Biochemist: Which surface of the target does the binder cover?

Structural biologist: A patch of prefoldin subunit 1 from Naegleria, where two helices lie alongside a pair of strands and their connecting loops.

Biochemist: The target sequence is: MSEKSVSQLIEEQSQIQELIQTILIDQEQINQLRLKHKQASQAEQSIEKMKDDEKIWSCGAGGFFLLTSVKEMRETLSEEKNMCKQEQTELSKHVEESQKLLHSLDPHDVYKLQQQYLQ

The starting minibinder, our first template, is: SGALREEFVALLEELLEAQEKLPPEQRPLGDGIDAPLAMFDGSDEAEAKKMIISVKVAIPWVRLRQ

Predicted starting complex, target first:
């Protein structure tokens, strides 16, 4: 007979559900960061053949098109890509940790299989 | 240049759609596409190509800020 109380079993089920929700939220955030990285890459492709000295329009704060240098735009886009990659890496590690903990609480993958069918 | 103009109009329409989620004061195309299109029509081919590139950059830039 199990030594766990009904209260302990309810707490374990609650912890499993919280982990599943955390994994789903993090995976959605990773998807949005992947999209933002792709958008920054598309903008980089659009200016790929231009010289750093050339001027292009940019959307400035307050809804103005401002002339800016291609160099400045490349620097901004590169920084956005780096931030997206860094955040993706941090979230991916968090997902891996959450998945390992979920498996330790759900070793027969009952909730993992249920989750696959709901997606 | 007719093909360039068609491309520019399509890009401006995509930018209009992308900017709708921004507050009005942050929108690059405040009153629609008539003003940038008039600038395009008054530009030589080299400047027109730069305008096309600028809108291609603006679209993902606007989406990044959402």
């Amino acid at each position: 007979m199990s030594e766990k109380s009904v209260s302990q079993l309810i707490e374990e089920q609650s912890q499993i559900q919280e982990l599943i929700q955390t994994i789903l939220i993090d995976q959605e955030q990773i998807n949005q960061l992947r999209l933002k990285h792709k958008q920054a890459s598309q903008a980089e492709q659009s200016i790929e053949k231009m010289k750093d000295d050339e001027k292009i329009w940019s959307c400035g704060a307050g809804g103005f098109f401002l002339l800016t240098s291609v160099k400045e735009m490349r620097e901004t886009l590169s920084e956005e890509k780096n931030m997206c990659k860094q955040e993706q890496t941090e979230l991916s590690k968090h997902v891996e940790e959450s998945q390992k903990l979920l498996h330790s609480l759900d070793p027969h993958d009952v909730y993992k299989l249920q989750q696959q069918y709901l997606q | 240049s007719g093909a360039l103009r068609e491309e520019f109009v399509a890009l401006l329409e995509e930018l209009l759609e992308a900017q709708e989620k921004l507050p009005p004061e942050q929108r690059p195309l405040g009153d629609g596409i008539d003003a940038p299109l008039a600038m395009f029509d008054g530009s030589d081919e080299a400047e027109a190509k730069k305008m096309i590139i600028s809108v291609k950059v603006a679209i993902p830039w606007v989406r990044l800020r959402q």

Structural biologist: All the structures and effects we discuss come from computational prediction, not measurement.

Biochemist: The first mutant combines L15->Q in the binder's first helix with P28->W in a loop. What happens?

Structural biologist: The predicted effect is negative. Neither the starting design nor this mutant has a reliable placement on the target, so contacts cannot explain the difference.

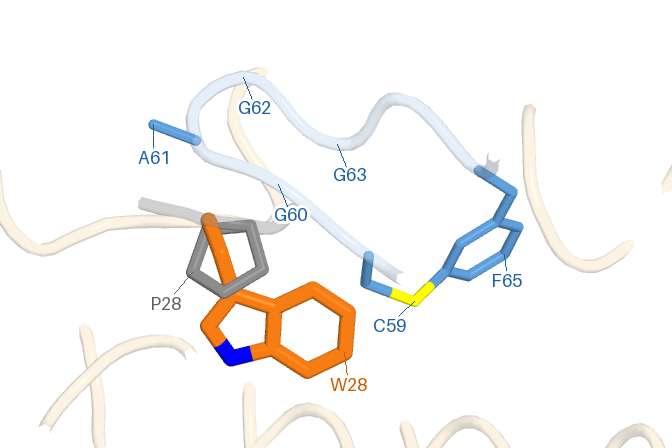
P28->W near target C59, the G60 to G63 loop and F65, with the old binder overlaid on the new pose; old side chains are gray, new ones orange and target residues blue. Each close-up shows one of several predicted models, with close polar atoms joined by dashes; the text counts only contacts that most of the models share.

Biochemist: What about L64->A, in the third helix?

Structural biologist: Predicted affinity is lower. The binding mode remains uncertain, so I can only suggest that alanine leaves too little hydrophobic surface here.

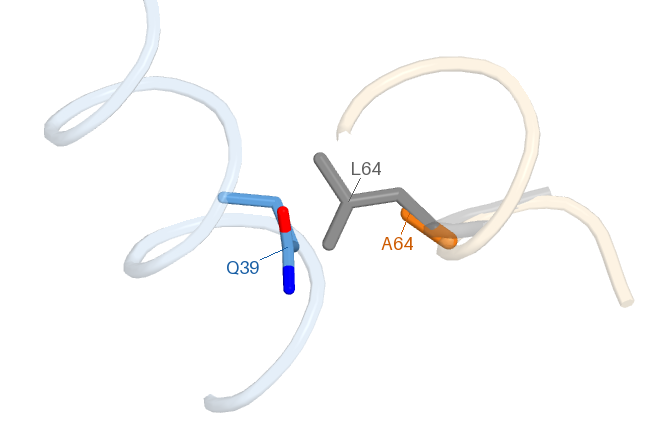
L64->A near target Q39, with the old binder overlaid on the new pose.

Biochemist: And L64->I, together with the loop edit E25->Q?

Structural biologist: That pair is expected to enhance affinity, and it becomes the template. A defined pose emerges, with binder I64 against target Q39, A40 and E80, and binder Q25 grazing target G62. Branched isoleucine may fit well between the target's helices, though either edit could be responsible.

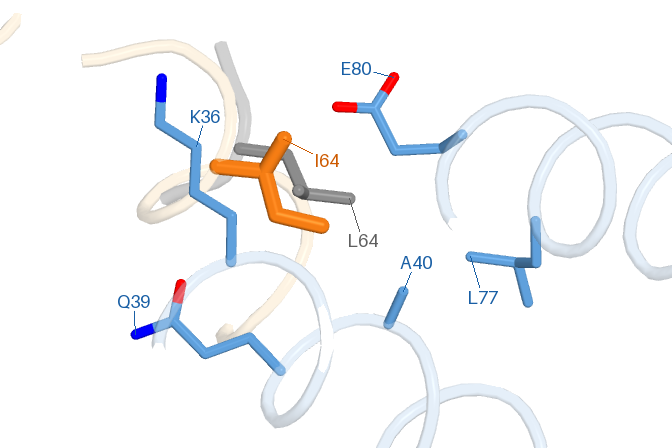
L64->I with target K36, Q39, A40, L77 and E80.

Biochemist: Next is R27->K in the loop, with V57->I in the third helix.

Structural biologist: Predicted affinity drops below the template's. Binder R27 has no persistent contact to lose, whereas V57 rests against target M73. The mutant no longer settles convincingly, perhaps because isoleucine's extra carbon crowds that spot.

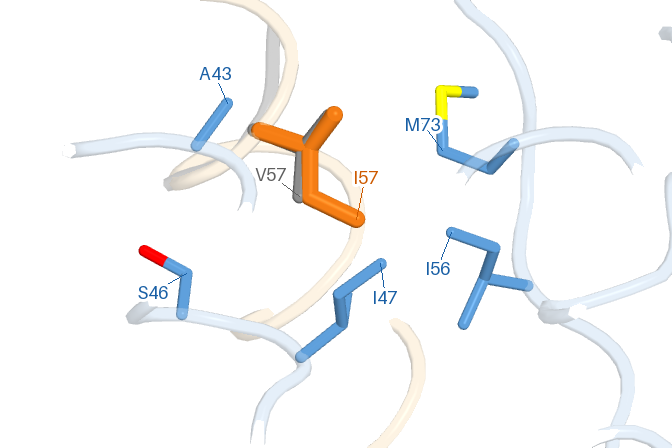
V57->I overlaid on the earlier pose, near target A43, S46, I47, I56 and M73.

Biochemist: Suppose V57->I is paired with R65->M, further along that helix.

Structural biologist: The predicted effect is again negative, and the pose uncertain. Binder R65 makes no lasting target contact in this template. The shared V57->I is the natural suspect, although it never appears alone.

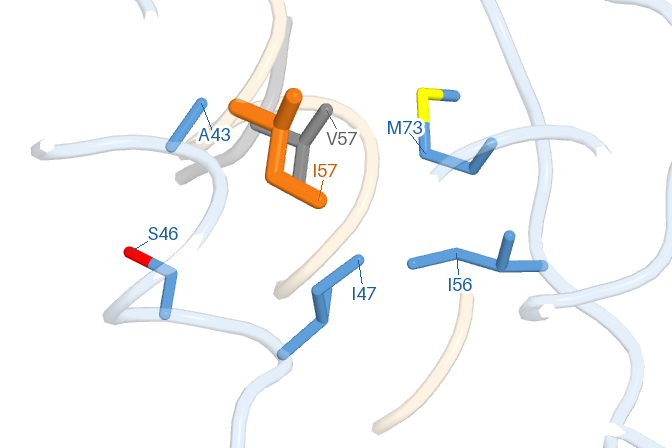
V57->I with target A43, S46, I47, I56 and M73.

Biochemist: What does P60->N do in the third helix?

Structural biologist: Predicted affinity is much higher, and this is the new template. Binder P60 simply lies against target Q39 and A43. Asparagine keeps that packing and adds hydrogen bonds to target Q39 and Q42. It also restores the backbone NH that proline lacks, which may steady the helix. Elsewhere, binder Q25 and R27 form backbone hydrogen bonds with target G62 and G63, and binder L29 meets target F65, while binder V55 leaves target F64.

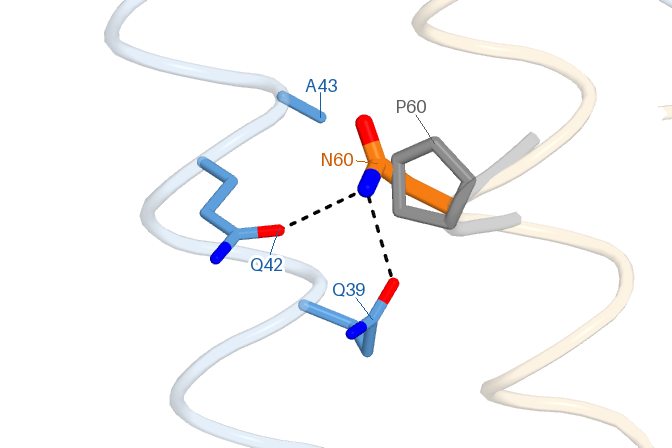
P60->N with target Q39, Q42 and A43.

Biochemist: Then comes N60->E with its neighbor W61->A.

Structural biologist: These are expected to reduce affinity sharply, and no dependable pose remains. In the template, binder N60 supplies hydrogen bonds while W61 spreads across target M73, T76, L77 and E80. Alanine cannot cover that largely hydrophobic patch, but the edits' separate costs are unclear from this mutant.

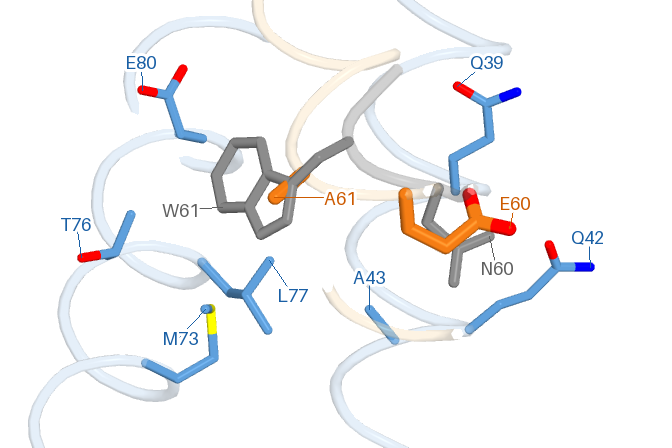
N60->E and W61->A with target Q39, Q42, A43, M73, T76, L77 and E80.

Biochemist: How about I64->Y, with Q66->Y at the binder's tip?

Structural biologist: The predicted effect is strongly negative. Binder I64 nestles among target Q39, A40 and E80, while Q66 only brushes target K36. With both tyrosines, the placement becomes unreliable. A ring may be too bulky at 64, though the terminal edit could contribute.

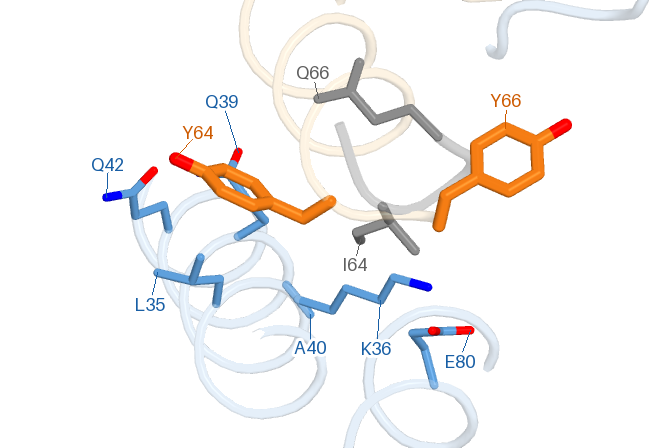
I64->Y and Q66->Y overlaid on the earlier pose, near target L35, K36, Q39, A40, Q42 and E80.

Biochemist: And N60->E by itself?

Structural biologist: Predicted affinity is far lower, so this edit is enough to unsettle the pose even with binder W61 intact. Asparagine's amide both donates and accepts hydrogen bonds. Glutamate is longer and charged, and its side chain only accepts, which probably suits target Q39 and Q42 less well.

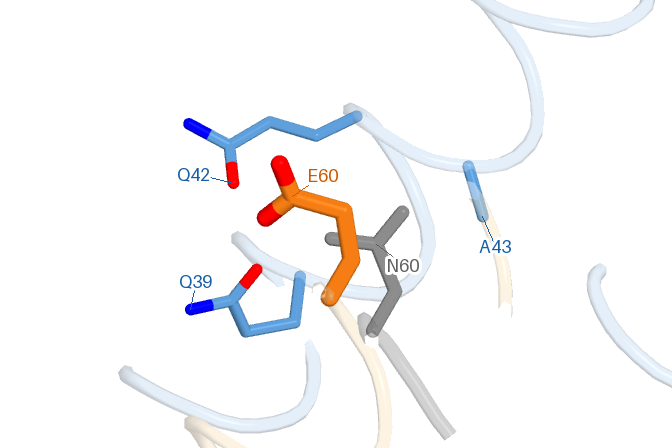
N60->E with target Q39, Q42 and A43.

Biochemist: What follows from A58->P and I64->F, both in the third helix?

Structural biologist: Together they are expected to reduce affinity greatly, leaving no trustworthy pose. Binder A58 sits against target C59, and proline there could kink the helix. Phenylalanine, like tyrosine, may overfill the space I64 occupies beside target Q39, A40 and E80. I cannot separate those explanations.

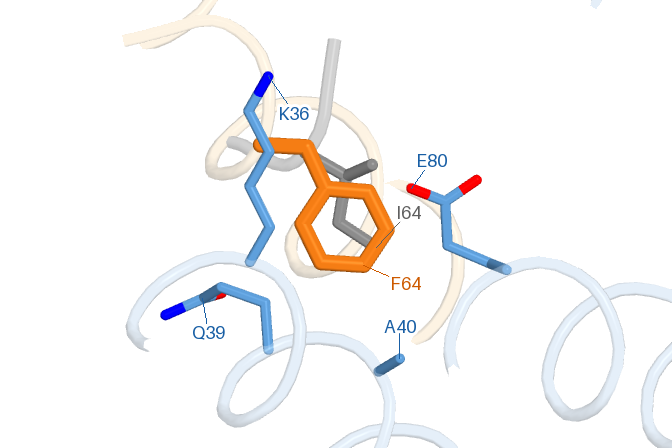
I64->F overlaid on the earlier pose, near target K36, Q39, A40 and E80.

Biochemist: Now take P36->W in the second helix and M51->L in the third.

Structural biologist: The predicted effect is positive, and both edits enter the template. Binder P36 has no consistent contact, but tryptophan reaches the aromatic rings of target W57 and F65. Binder residue 51 only skims target W57 before and after, so the tryptophan is the likelier contributor, though that is an inference.

The interface also shifts. Binder P28 and A58 now touch target F65, and binder I53 meets target I56. The backbone hydrogen bonds from binder Q25 and R27 disappear, as does L29's contact with target F65.

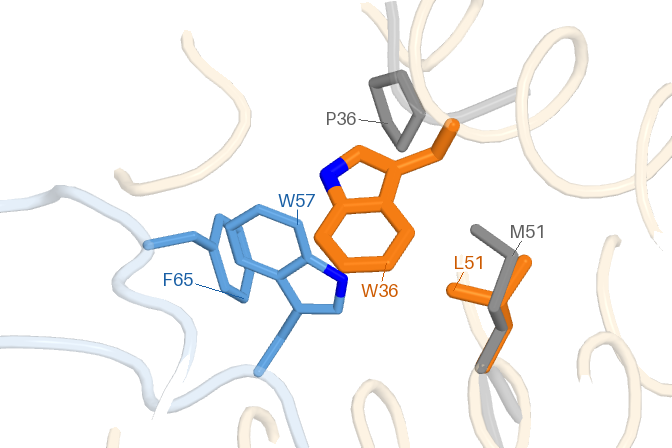
P36->W and M51->L with target W57 and F65.

Biochemist: On that template, what about N60->E with W61->F?

Structural biologist: Predicted affinity falls a long way. Binder E60 lies against target Q42 and A43 without asparagine's hydrogen bonds. The smaller F61 ring keeps target M73 and L77 and picks up C59, but loses T76 and E80. Binder I64 gains a backbone hydrogen bond to target Q39 and leaves K36. Since N60->E alone is unfavorable in the previous template, phenylalanine's share is unknown.

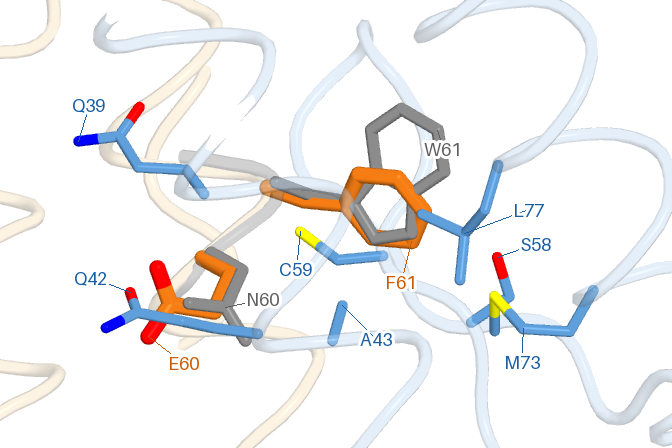
N60->E and W61->F with target Q39, Q42, A43, S58, C59, M73 and L77.

Biochemist: What is the effect of R65->K?

Structural biologist: Predicted affinity is essentially unchanged, so the template keeps arginine. Binder R65 now hydrogen-bonds to the backbone of target C59 and G60 and lies against G60 and A61. Lysine retains only the interactions with G60. Binder W61 gains contact with target G60, while binder I53 loses target I56. Either long, basic side chain seems able to serve this loop.

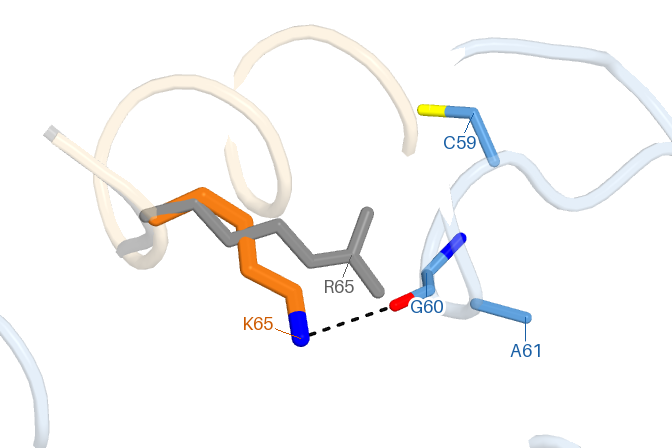
R65->K with target C59, G60 and A61.

Biochemist: And L51->F?

Structural biologist: The predicted effect is neutral, and leucine stays. Phenylalanine rests on target W57, which leucine hardly reaches, but binder R65 loses its hydrogen bond to the backbone of target G60. The changes may offset each other.

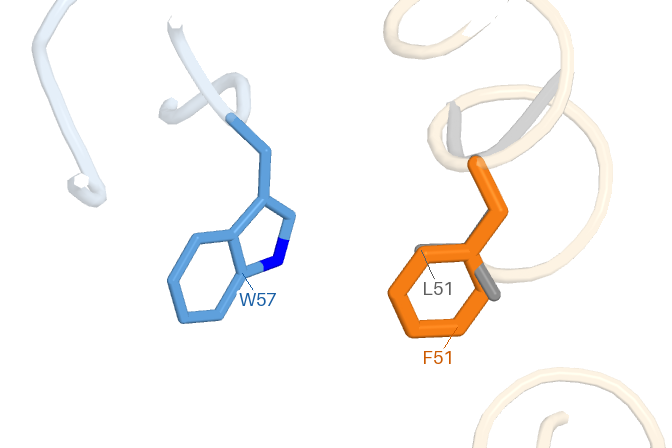
L51->F with target W57.

Biochemist: How does N60->M fare with R63->L, one helical turn away?

Structural biologist: This mutant is expected to reduce affinity substantially. Methionine makes only glancing contact with target Q39 and lacks asparagine's hydrogen bonds, whereas binder residue 63 leans on Q39 as either arginine or leucine. That points toward position 60, without isolating it. Binder V57 also loses target A43, W61 loses target E80, and R65 loses its hydrogen bond to target G60.

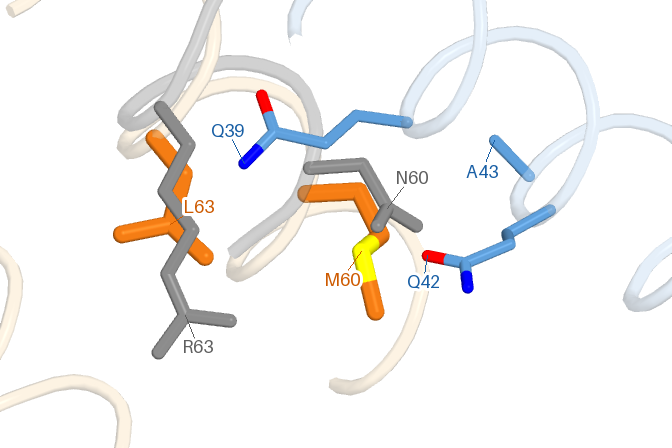
N60->M and R63->L with target Q39, Q42 and A43.

Biochemist: What about K50->L, also in the third helix, with N60->Y?

Structural biologist: The predicted effect is negative, and large. Binder K50 lies against target M50 and forms a salt bridge with target E54; leucine gives up both and touches target I56 instead. Tyrosine covers target Q39, Q42 and A43 without hydrogen bonding. Binder I53, V57 and R65 also lose target I56, A43 and A61, respectively. Both edits trade polar interactions for packing, and either could be costly.

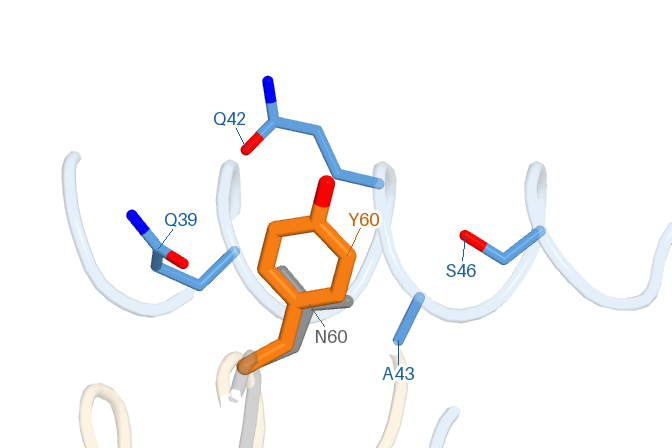
N60->Y with target Q39, Q42, A43 and S46.

Biochemist: Which design comes out best overall?

Structural biologist: The template carrying E25->Q, P36->W, M51->L, P60->N and L64->I. Its predicted affinity is far higher than the starting design's, and its interface is modelled with confidence.

Its sequence is: SGALREEFVALLEELLEAQEKLPPQQRPLGDGIDAWLAMFDGSDEAEAKKLIISVKVAINWVRIRQ

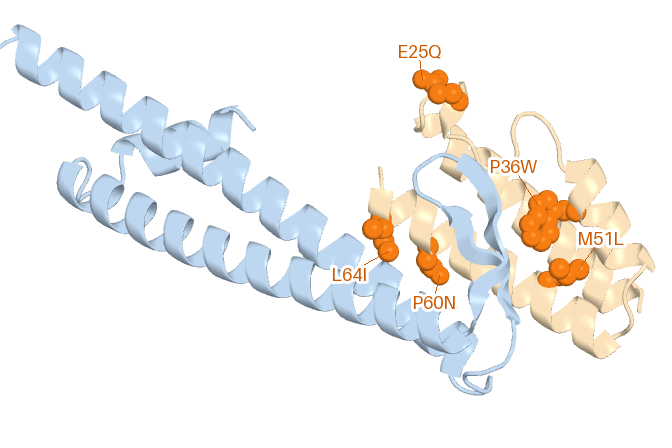
The final complex, with the target pale blue, the binder pale orange and the side chains that differ from the start as orange spheres.

Biochemist: So what does this target want from a binder?

Structural biologist: The predictions favor a helix laid against the target's helices, with a small amide at binder position 60 to hydrogen-bond with target Q39 and Q42. That position has the clearest evidence. Around it, the preferred design has tryptophan at 61 covering target M73, T76, L77 and E80, isoleucine at 64 beside target K36, Q39, A40 and E80, and compact valine at 57 against target A43 and M73.

On the strand side, the predictions favor hydrophobic cover for target W57 and F65, supplied by binder W36 with help from P28, M39 and A58. Binder S54 hydrogen-bonds to the backbone of target W57, binder K50 pairs with target E54, and arginine or lysine at 65 reaches the backbone of target G60. Binder position 51 tolerates leucine or phenylalanine.

They disfavor proline or glutamate at binder position 60 and, in the starting design, alanine at 64. With less certainty, because these edits come in pairs, they argue against methionine or tyrosine at 60, aromatic rings at 64, a smaller residue at 61, isoleucine at 57, proline at 58 and removing the charge at 50.